The target is a GNAT family acetyltransferase from Ruminococcus, possibly a single domain of it.

Target sequence: MRKNPASEVYDIPQYTYFEFGNTFTGSYGKLSYKIIPGENFTVQIWHSRLCSELADIEEEQTYPMTEDGFHEMLRWLETKAPTGK

Starting nanobody (VHH), numbered sequentially: DVQLVESGGGLVQPGGSLRLSCAASGFTFSSYNMGWFRQAPGKEREFIGAISYIRGRAYYAVSEKGRFTISRDNSKNTLYLQMNSLRPEDTAVYYCAALSGGFDPEYGGYGIAYWGQGTLVTVSS

The predicted pose of the binder on its target:
Amino acid sequence: MRKNPASEVYDIPQYTYFEFGNTFTGSYGKLSYKIIPGENFTVQIWHSRLCSELADIEEEQTYPMTEDGFHEMLRWLETKAPTGK
Amino acid sequence: DVQLVESGGGLVQPGGSLRLSCAASGFTFSSYNMGWFRQAPGKEREFIGAISYIRGRAYYAVSEKGRFTISRDNSKNTLYLQMNSLRPEDTAVYYCAALSGGFDPEYGGYGIAYWGQGTLVTVSS
Repeated sequence: MRKNPASEVYDIPQYTYFEFGNTFTGSYGKLSYKIIPGENFTVQIWHSRLCSELADIEEEQTYPMTEDGFHEMLRWLETKAPTGK
Repeated sequence: DVQLVESGGGLVQPGGSLRLSCAASGFTFSSYNMGWFRQAPGKEREFIGAISYIRGRAYYAVSEKGRFTISRDNSKNTLYLQMNSLRPEDTAVYYCAALSGGFDPEYGGYGIAYWGQGTLVTVSS
């Protein structure tokens, strides 16, 4: 659990977590997502309880590896939330 | 064939400054988070701070009061530690390290892939 999550919907770490090369996987209801840092952010979503290695990835997007790109990625991911988005 | 070789250590008076270098070879330096550590006589090795590989953002242990600055130059495969306002309590062997995987800035978690050989810093009048 994060003290200061970067999203009002998801318990996602702040940008600096990813700056150090950390991958993050989370869920919200039936939605699962994975955020992969690198030259760009890669974000993947699927709707199952399988881990990303076993699941059929439904959508994948890339965003610049910057503070602005991170927040753009979060806004996109928020449109995928099962409720209220 | 991985090597991390620190240099720049030596004897310095209190209040002085030193810049340590860590020359890396045998691995892709630009793909690793890097860290600085130190070990004072009779003490356990202490984490000083880390610097990211993606855009070079530095994180410092809470005990550091802005006297130390970590930087890197990927074109030279070199990590740096600038130390200012040195005190006798800073006397230690200083080590660079390549971190294995990520570094969690919220909880301070890390692993070590490679250690450097160490360079002695002595702060004494």

All structures and changes in binding described here are computed from predicted interfaces rather than measured.

## Mutant 1: I54→L/R57→Y/G111→D

In the binder's CDR2, I54 rests against target E19 and M65, while R57 touches target T16 and E19 and forms a salt bridge with E67. G111, in CDR3, has no stable contact. The mutant outperforms the starting design in silico and becomes the current lead. L54 meets target E19 and G38, Y57 covers T16, E19 and F20, and D111 remains unengaged. Aromatic packing on F20 may repay the lost salt bridge, although no edit is isolated.

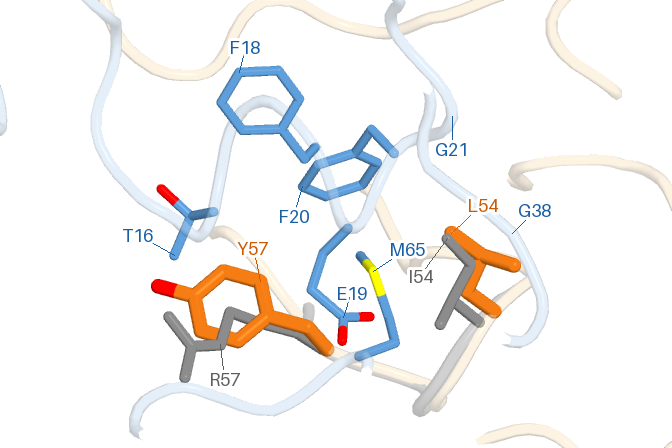
I54→L and R57→Y near target E19, F20 and M65, with old side chains gray, new ones orange and target residues blue. Each close-up shows one of several predicted models, with close polar atoms joined by dashes; the text counts only contacts that most of the models share.

## Mutant 2: S52→M/F103→D/P105→L

All three original residues touch target F20. Binder S52 also hydrogen-bonds to E19, the F103 backbone bonds to N22, and P105 lies against T16 and Y17. Predicted binding is far weaker, and no reliable pose emerges. Disrupting the nonpolar surroundings of F20 is a plausible cause.

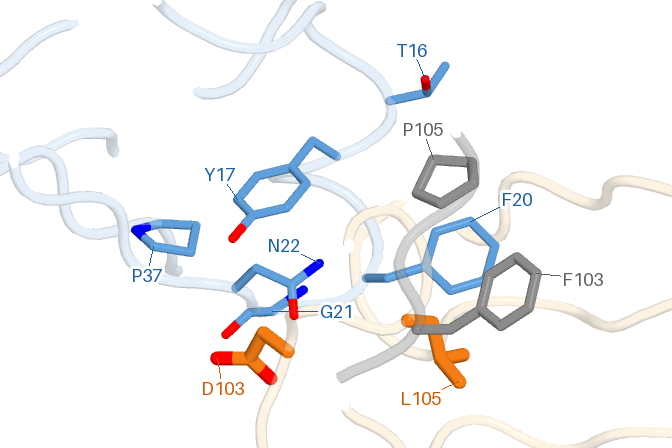
F103→D and P105→L superimposed on the earlier pose, beside target T16, Y17 and F20.

## Mutant 3: I51→R

I51, in CDR2, only grazes target F20. The mutant ranks worse than the current lead. Arginine is equally peripheral, so the contacts offer no explanation; a charge here may disturb the nanobody's own packing.

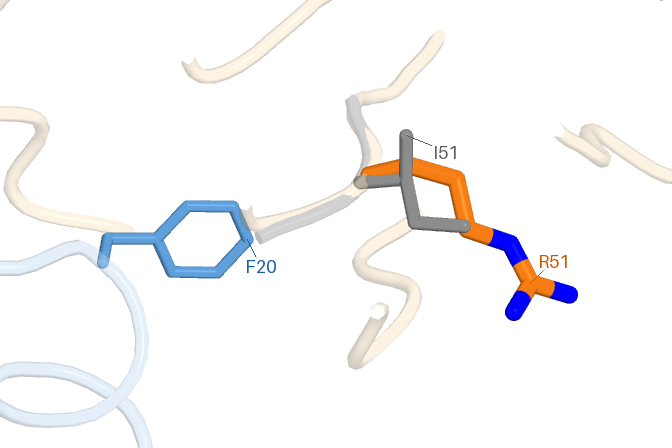
I51→R with target F20.

## Mutant 4: N33→I

N33, in CDR1, lies against target F20 and hydrogen-bonds to its backbone. The predicted effect is negative. Isoleucine keeps the packing but cannot form that bond, which probably accounts for the decline. Nearby contacts also shift: binder Y53 leaves target G21, and F103 gains a backbone bond to F20.

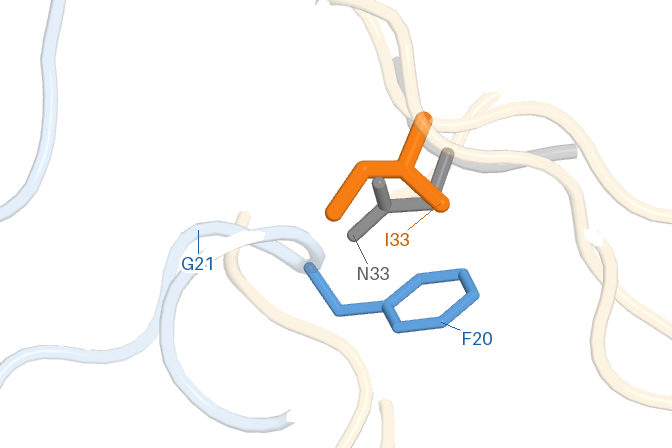
N33→I beside target F20 and G21.

## Mutant 5: L54→K

Binder L54 sits against target E19 and G38. Predicted binding is essentially unchanged, and leucine is retained. Lysine forms a salt bridge with target E39, but the leucine contacts disappear, as does the backbone bond from binder R55 to E19. Gain and loss appear to cancel.

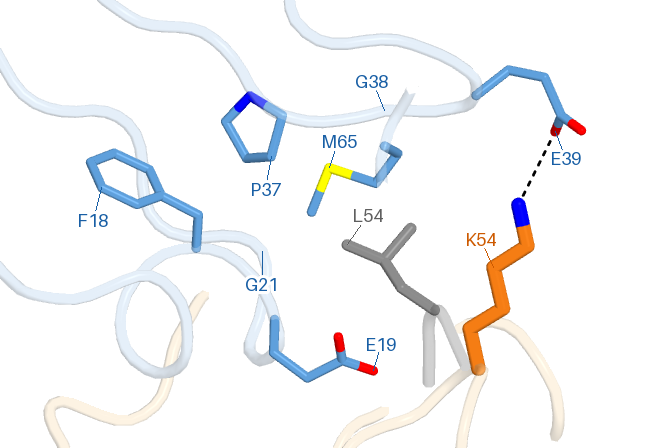
L54→K among target E19, G38 and E39.

## Mutant 6: N33→H/R55→D/Y57→F

Binder N33 bonds to the backbone of target F20, R55 contacts and hydrogen-bonds with E19 and M65, and Y57 covers T16, E19 and F20. The combination ranks far worse and cannot be placed with confidence. Aspartate may be repelled by E19, and histidine may fit poorly beside F20, but their effects cannot be separated.

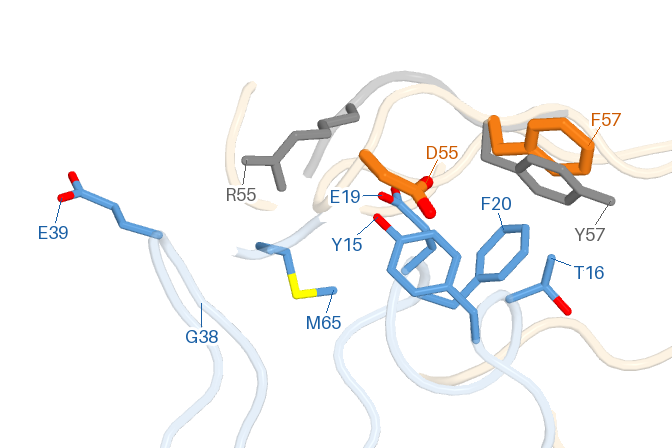
R55→D and Y57→F overlaid on the earlier pose, near target E19, F20 and M65.

## Mutant 7: N33→F/Y53→N/F103→M

These edits span all three CDRs: N33 and F103 contact target F20, and Y53 leans on G21. The mutant underperforms severely in silico, leaving its pose uncertain. Phenylalanine at position 33 removes a hydrogen-bonding group, as isoleucine does, though the other edits may also contribute.

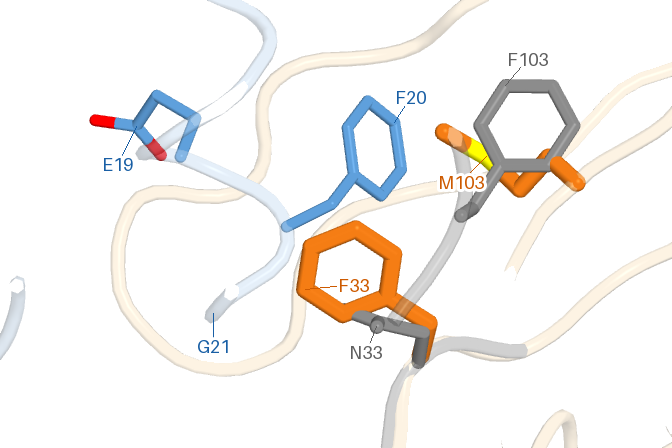
F103→M and N33→F placed on the earlier pose, with target E19, F20 and G21.

## Mutant 8: E106→D

E106, in CDR3, forms a salt bridge with target R2. The mutant ranks about level with the current lead, which stays in place. Aspartate preserves the bridge, suggesting that charge matters more here than side-chain length.

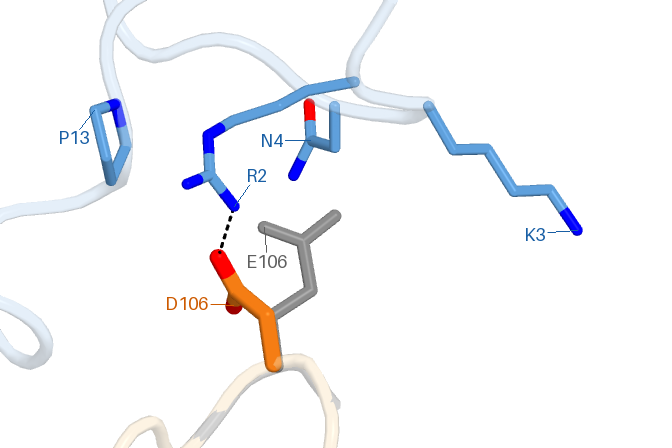
E106→D near target R2 and K3.

## Mutant 9: L54→I/F103→S/Y107→F

Binder L54 touches target E19 and G38, F103 presses against F20, and Y107 just brushes R2. The predicted effect is strongly negative, with no dependable pose. Since the starting design accommodates I54 and Y107 is marginal, suspicion falls mainly on removing the F103 ring, although that edit is not tested alone.

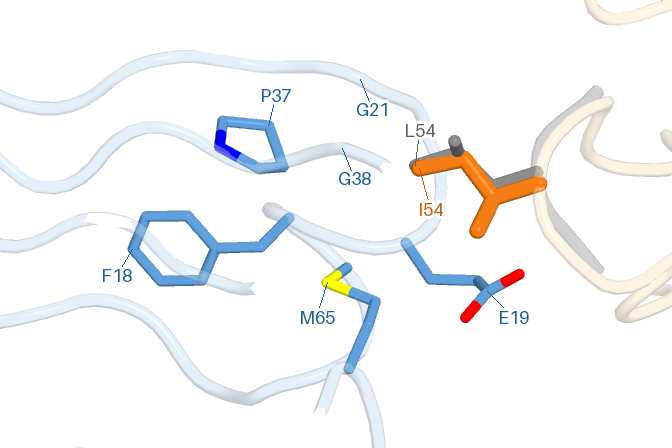
L54→I near target E19, G38 and M65.

## Mutant 10: G108→E

G108, in CDR3, makes no persistent contact with the target. Predicted binding is stronger, and this mutant becomes the current lead. Glutamate has no steady partner either, but binder D104 gains a salt bridge to target R2 and E106 now touches K3, while L54 leaves G38. The benefit seems indirect, perhaps arising from a less flexible loop or more negative charge near the target's basic N-terminal residues.

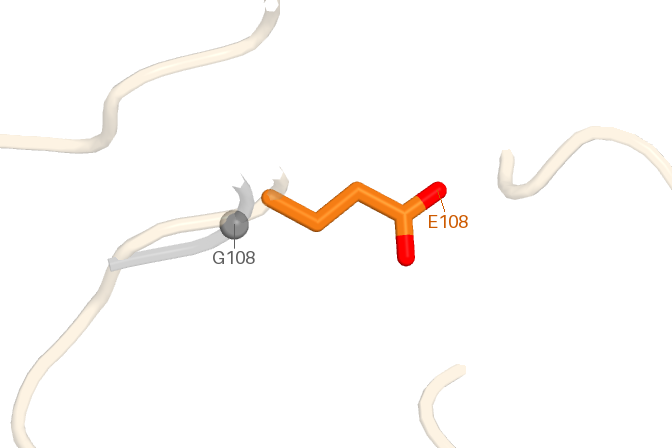
G108→E, with no target residue near enough to be drawn.

## Mutant 11: R55→T

In the current lead, R55 of CDR2 lies along target E19 and M65 and bonds to the backbones of E39 and M65. The mutant ranks far better and is carried forward. Threonine touches and hydrogen-bonds to E19, while binder L54 moves from E19 onto target P37 and G38. A compact hydroxyl-bearing side chain probably suits the glutamate and lets CDR2 settle against the neighboring target loop.

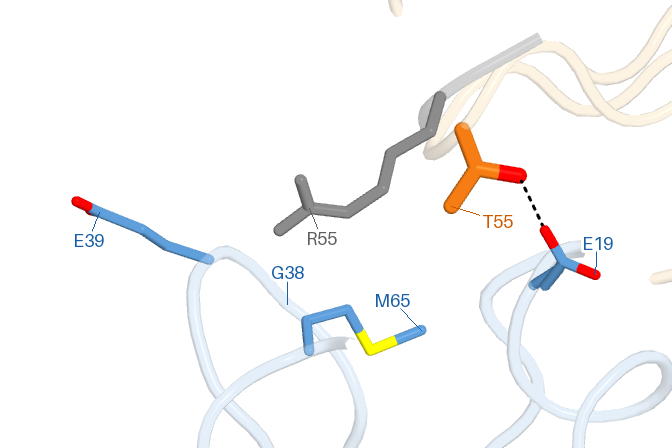
R55→T with target E19, G38, E39 and M65.

## Mutant 12: Y59→R

Y59, in CDR2, is among the residues surrounding target F20. The edit weakens predicted binding. Arginine still reaches F20, but binder A50 no longer does, and CDR3 loses packing on target R2 and a bond to M1. An aromatic ring is likely a better neighbor for F20 than a flexible, charged chain.

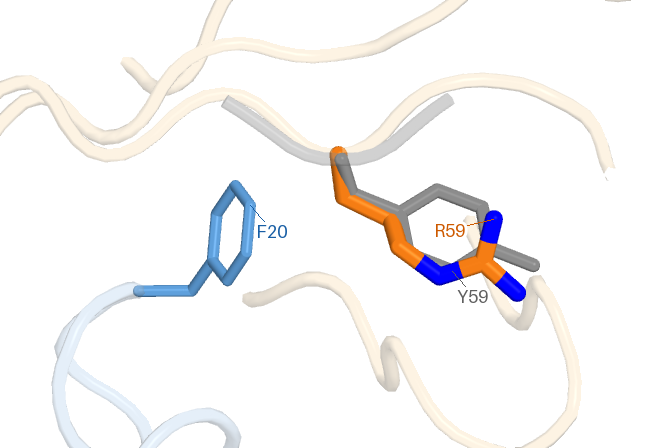
Y59→R beside target F20.

## Mutant 13: P105→N

P105, in CDR3, rests on T16 and Y17 of the target helix. This mutant underperforms in silico. Asparagine hydrogen-bonds to T16 and touches T16 and F20, but gives up Y17. The new bond apparently cannot replace proline's rigidity and its fit against the tyrosine.

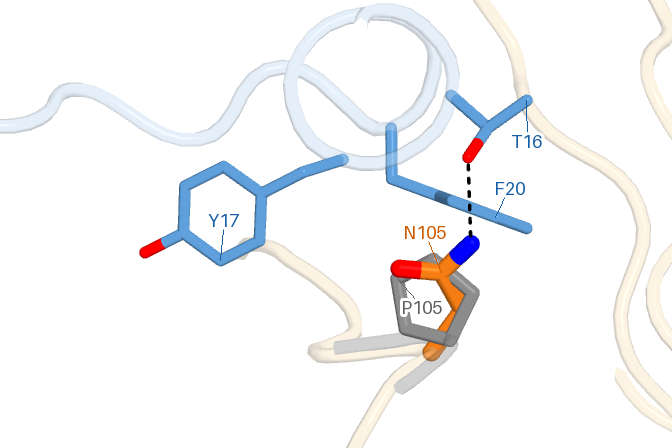
P105→N with target T16, Y17 and F20.

## Mutant 14: S52→M/L54→S/D104→F

Binder S52 bonds to the target E19 backbone and touches F20, L54 covers P37 and G38, and D104 pairs with R2 while contacting Y17. The mutant ranks far worse, and no trustworthy pose is available to explain why. Crowding at position 52, reduced packing at 54 and the missing charge at 104 are all candidates.

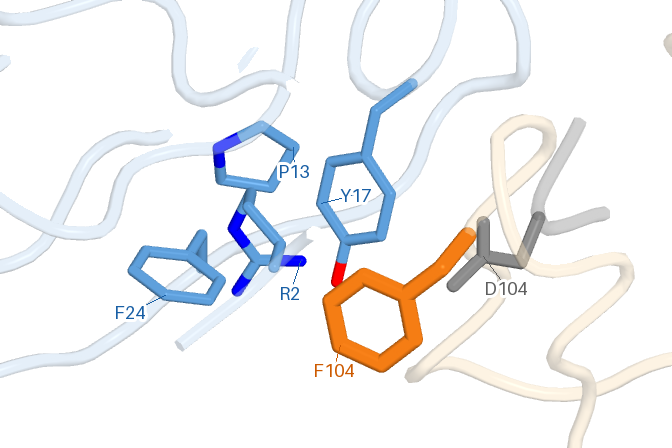
D104→F near target R2, P13 and Y17.

## Mutant 15: A50→I/S52→F/Y57→H

All three CDR2 residues border target F20, and S52 and Y57 also engage E19. Predicted binding is much weaker, and the arrangement of the complex is uncertain. Enlarging two small residues may leave too little room for F20, consistent with both mutants containing S52→M, although position 52 is never edited alone.

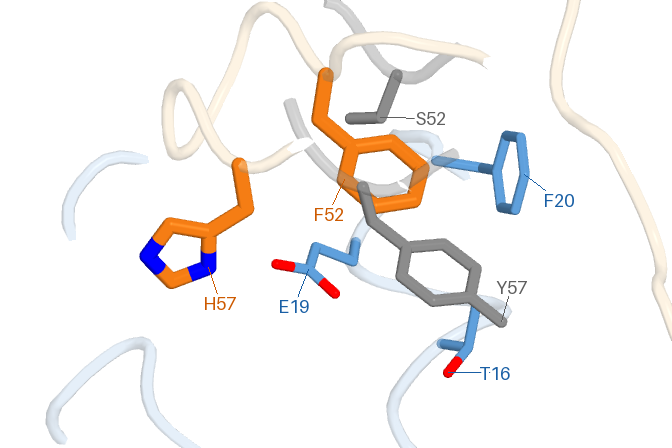
S52→F and Y57→H beside target T16, E19 and F20.

## Mutant 16: A50→F/D104→Y/E106→Y

Binder A50 touches target F20, while D104 and E106 both form salt bridges to R2 and contact Y17 and K3, respectively. Together the edits have a negative predicted effect. F50 still meets F20, Y104 lies on Y17 and N22, and Y106 contacts R2, P13 and Y17 and bonds to the Q14 backbone. This added packing seems insufficient to replace two salt bridges, though F50 may carry its own cost.

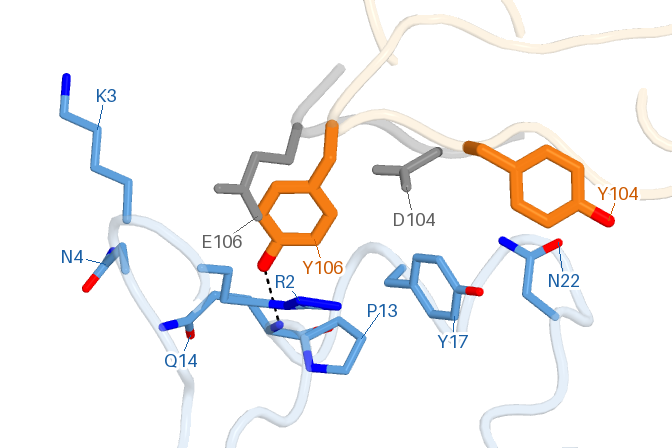
E106→Y and D104→Y among target R2, P13, Q14, Y17 and N22.

## Mutant 17: T55→K

Binder T55 touches and hydrogen-bonds to target E19. Lysine ranks worse here. It bonds to E19 through its backbone and extends to M65, much as arginine does in the starting design, while binder L54 loses target P37. The resemblance supports a preference for a short polar residue over a long basic one.

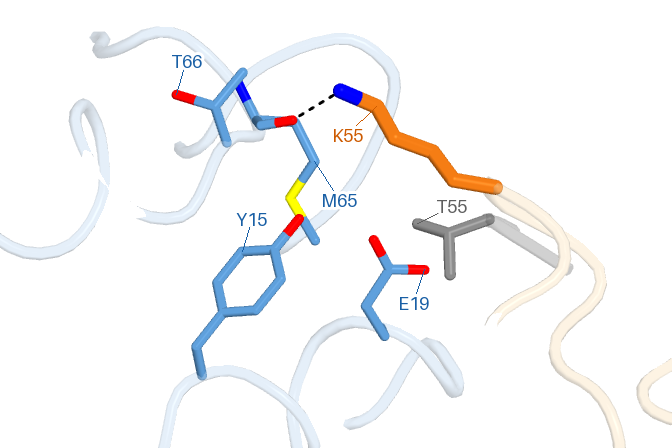
T55→K near target E19 and M65.

## Mutant 18: T55→Q/Y57→H/F103→L

Binder T55 bonds to target E19, Y57 spans T16, E19 and F20, and F103 contacts F20 and N22. The mutant underperforms by a wide margin in silico. Q55 turns to target Y15 and the M65 backbone, H57 bonds to E19 but loses T16 and F20, and L103 keeps the contacts of phenylalanine. Binder S52 also loses its bond to the E19 backbone. Thinner aromatic cover of F20 and a rearranged CDR2 may share responsibility.

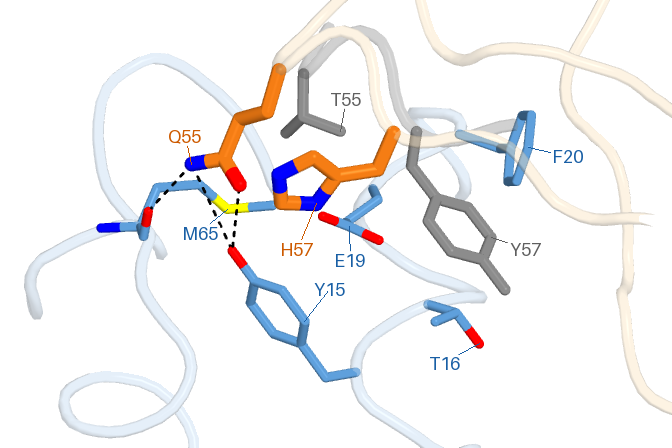
Y57→H and T55→Q with target Y15, E19, F20 and M65.

## Mutant 19: Y107→E

Y107, in CDR3, hydrogen-bonds to the backbone of target M1. The predicted effect is roughly neutral, and the edit is not kept. Glutamate finds no stable partner, binder D104 loses its bridge to R2, E106 its bond to K3, and A50 its contact with F20. The contacts do not explain why these losses are tolerated.

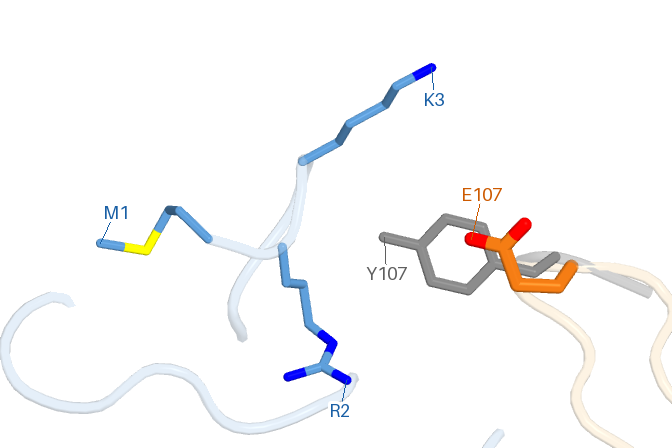
Y107→E beside target M1, R2 and K3.

## What the predictions favor

The best design is mutant 11, which carries I54→L/R55→T/R57→Y/G108→E/G111→D. It ranks far better than the starting nanobody, and its interface is predicted with confidence.

Final sequence: DVQLVESGGGLVQPGGSLRLSCAASGFTFSSYNMGWFRQAPGKEREFIGAISYLTGYAYYAVSEKGRFTISRDNSKNTLYLQMNSLRPEDTAVYYCAALSGGFDPEYEGYDIAYWGQGTLVTVSS

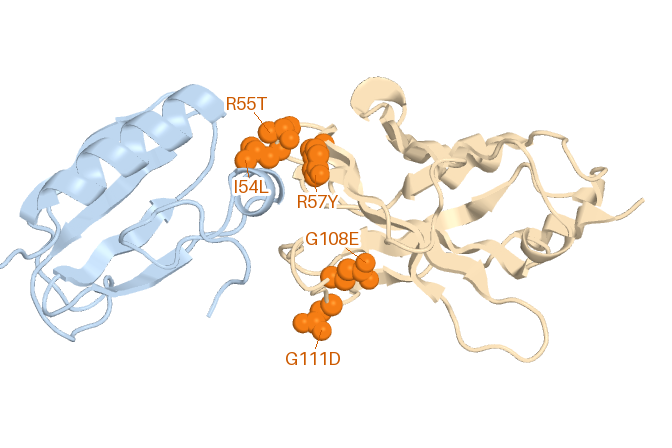
The final complex, with the target pale blue, the binder pale orange and side chains that differ from the start as orange spheres.

The predictions favor a binder that encloses F20 on the target's T16–F20 helix. The preferred arrangement has aromatic residues at binder positions 57, 59 and 103, small ones at 50 and 52, an asparagine at 33 to bond with the target backbone, and a proline at 105 against T16 and Y17. Single edits support N33, Y59 and P105, whereas the other preferences are inferred from combined edits.

Beside this core, target E19 is best served by threonine at binder position 55, while position 54 accepts leucine or lysine. Toward target R2 and K3, the predictions favor an acidic CDR3, with aspartate at 104, either acid at 106 and a glutamate at 108 that appears to act indirectly. They disfavor long basic residues at 55, arginine at 51 or 59, and combinations that crowd F20, strip away its aromatic neighbors or trade the salt bridges to R2 for bulk.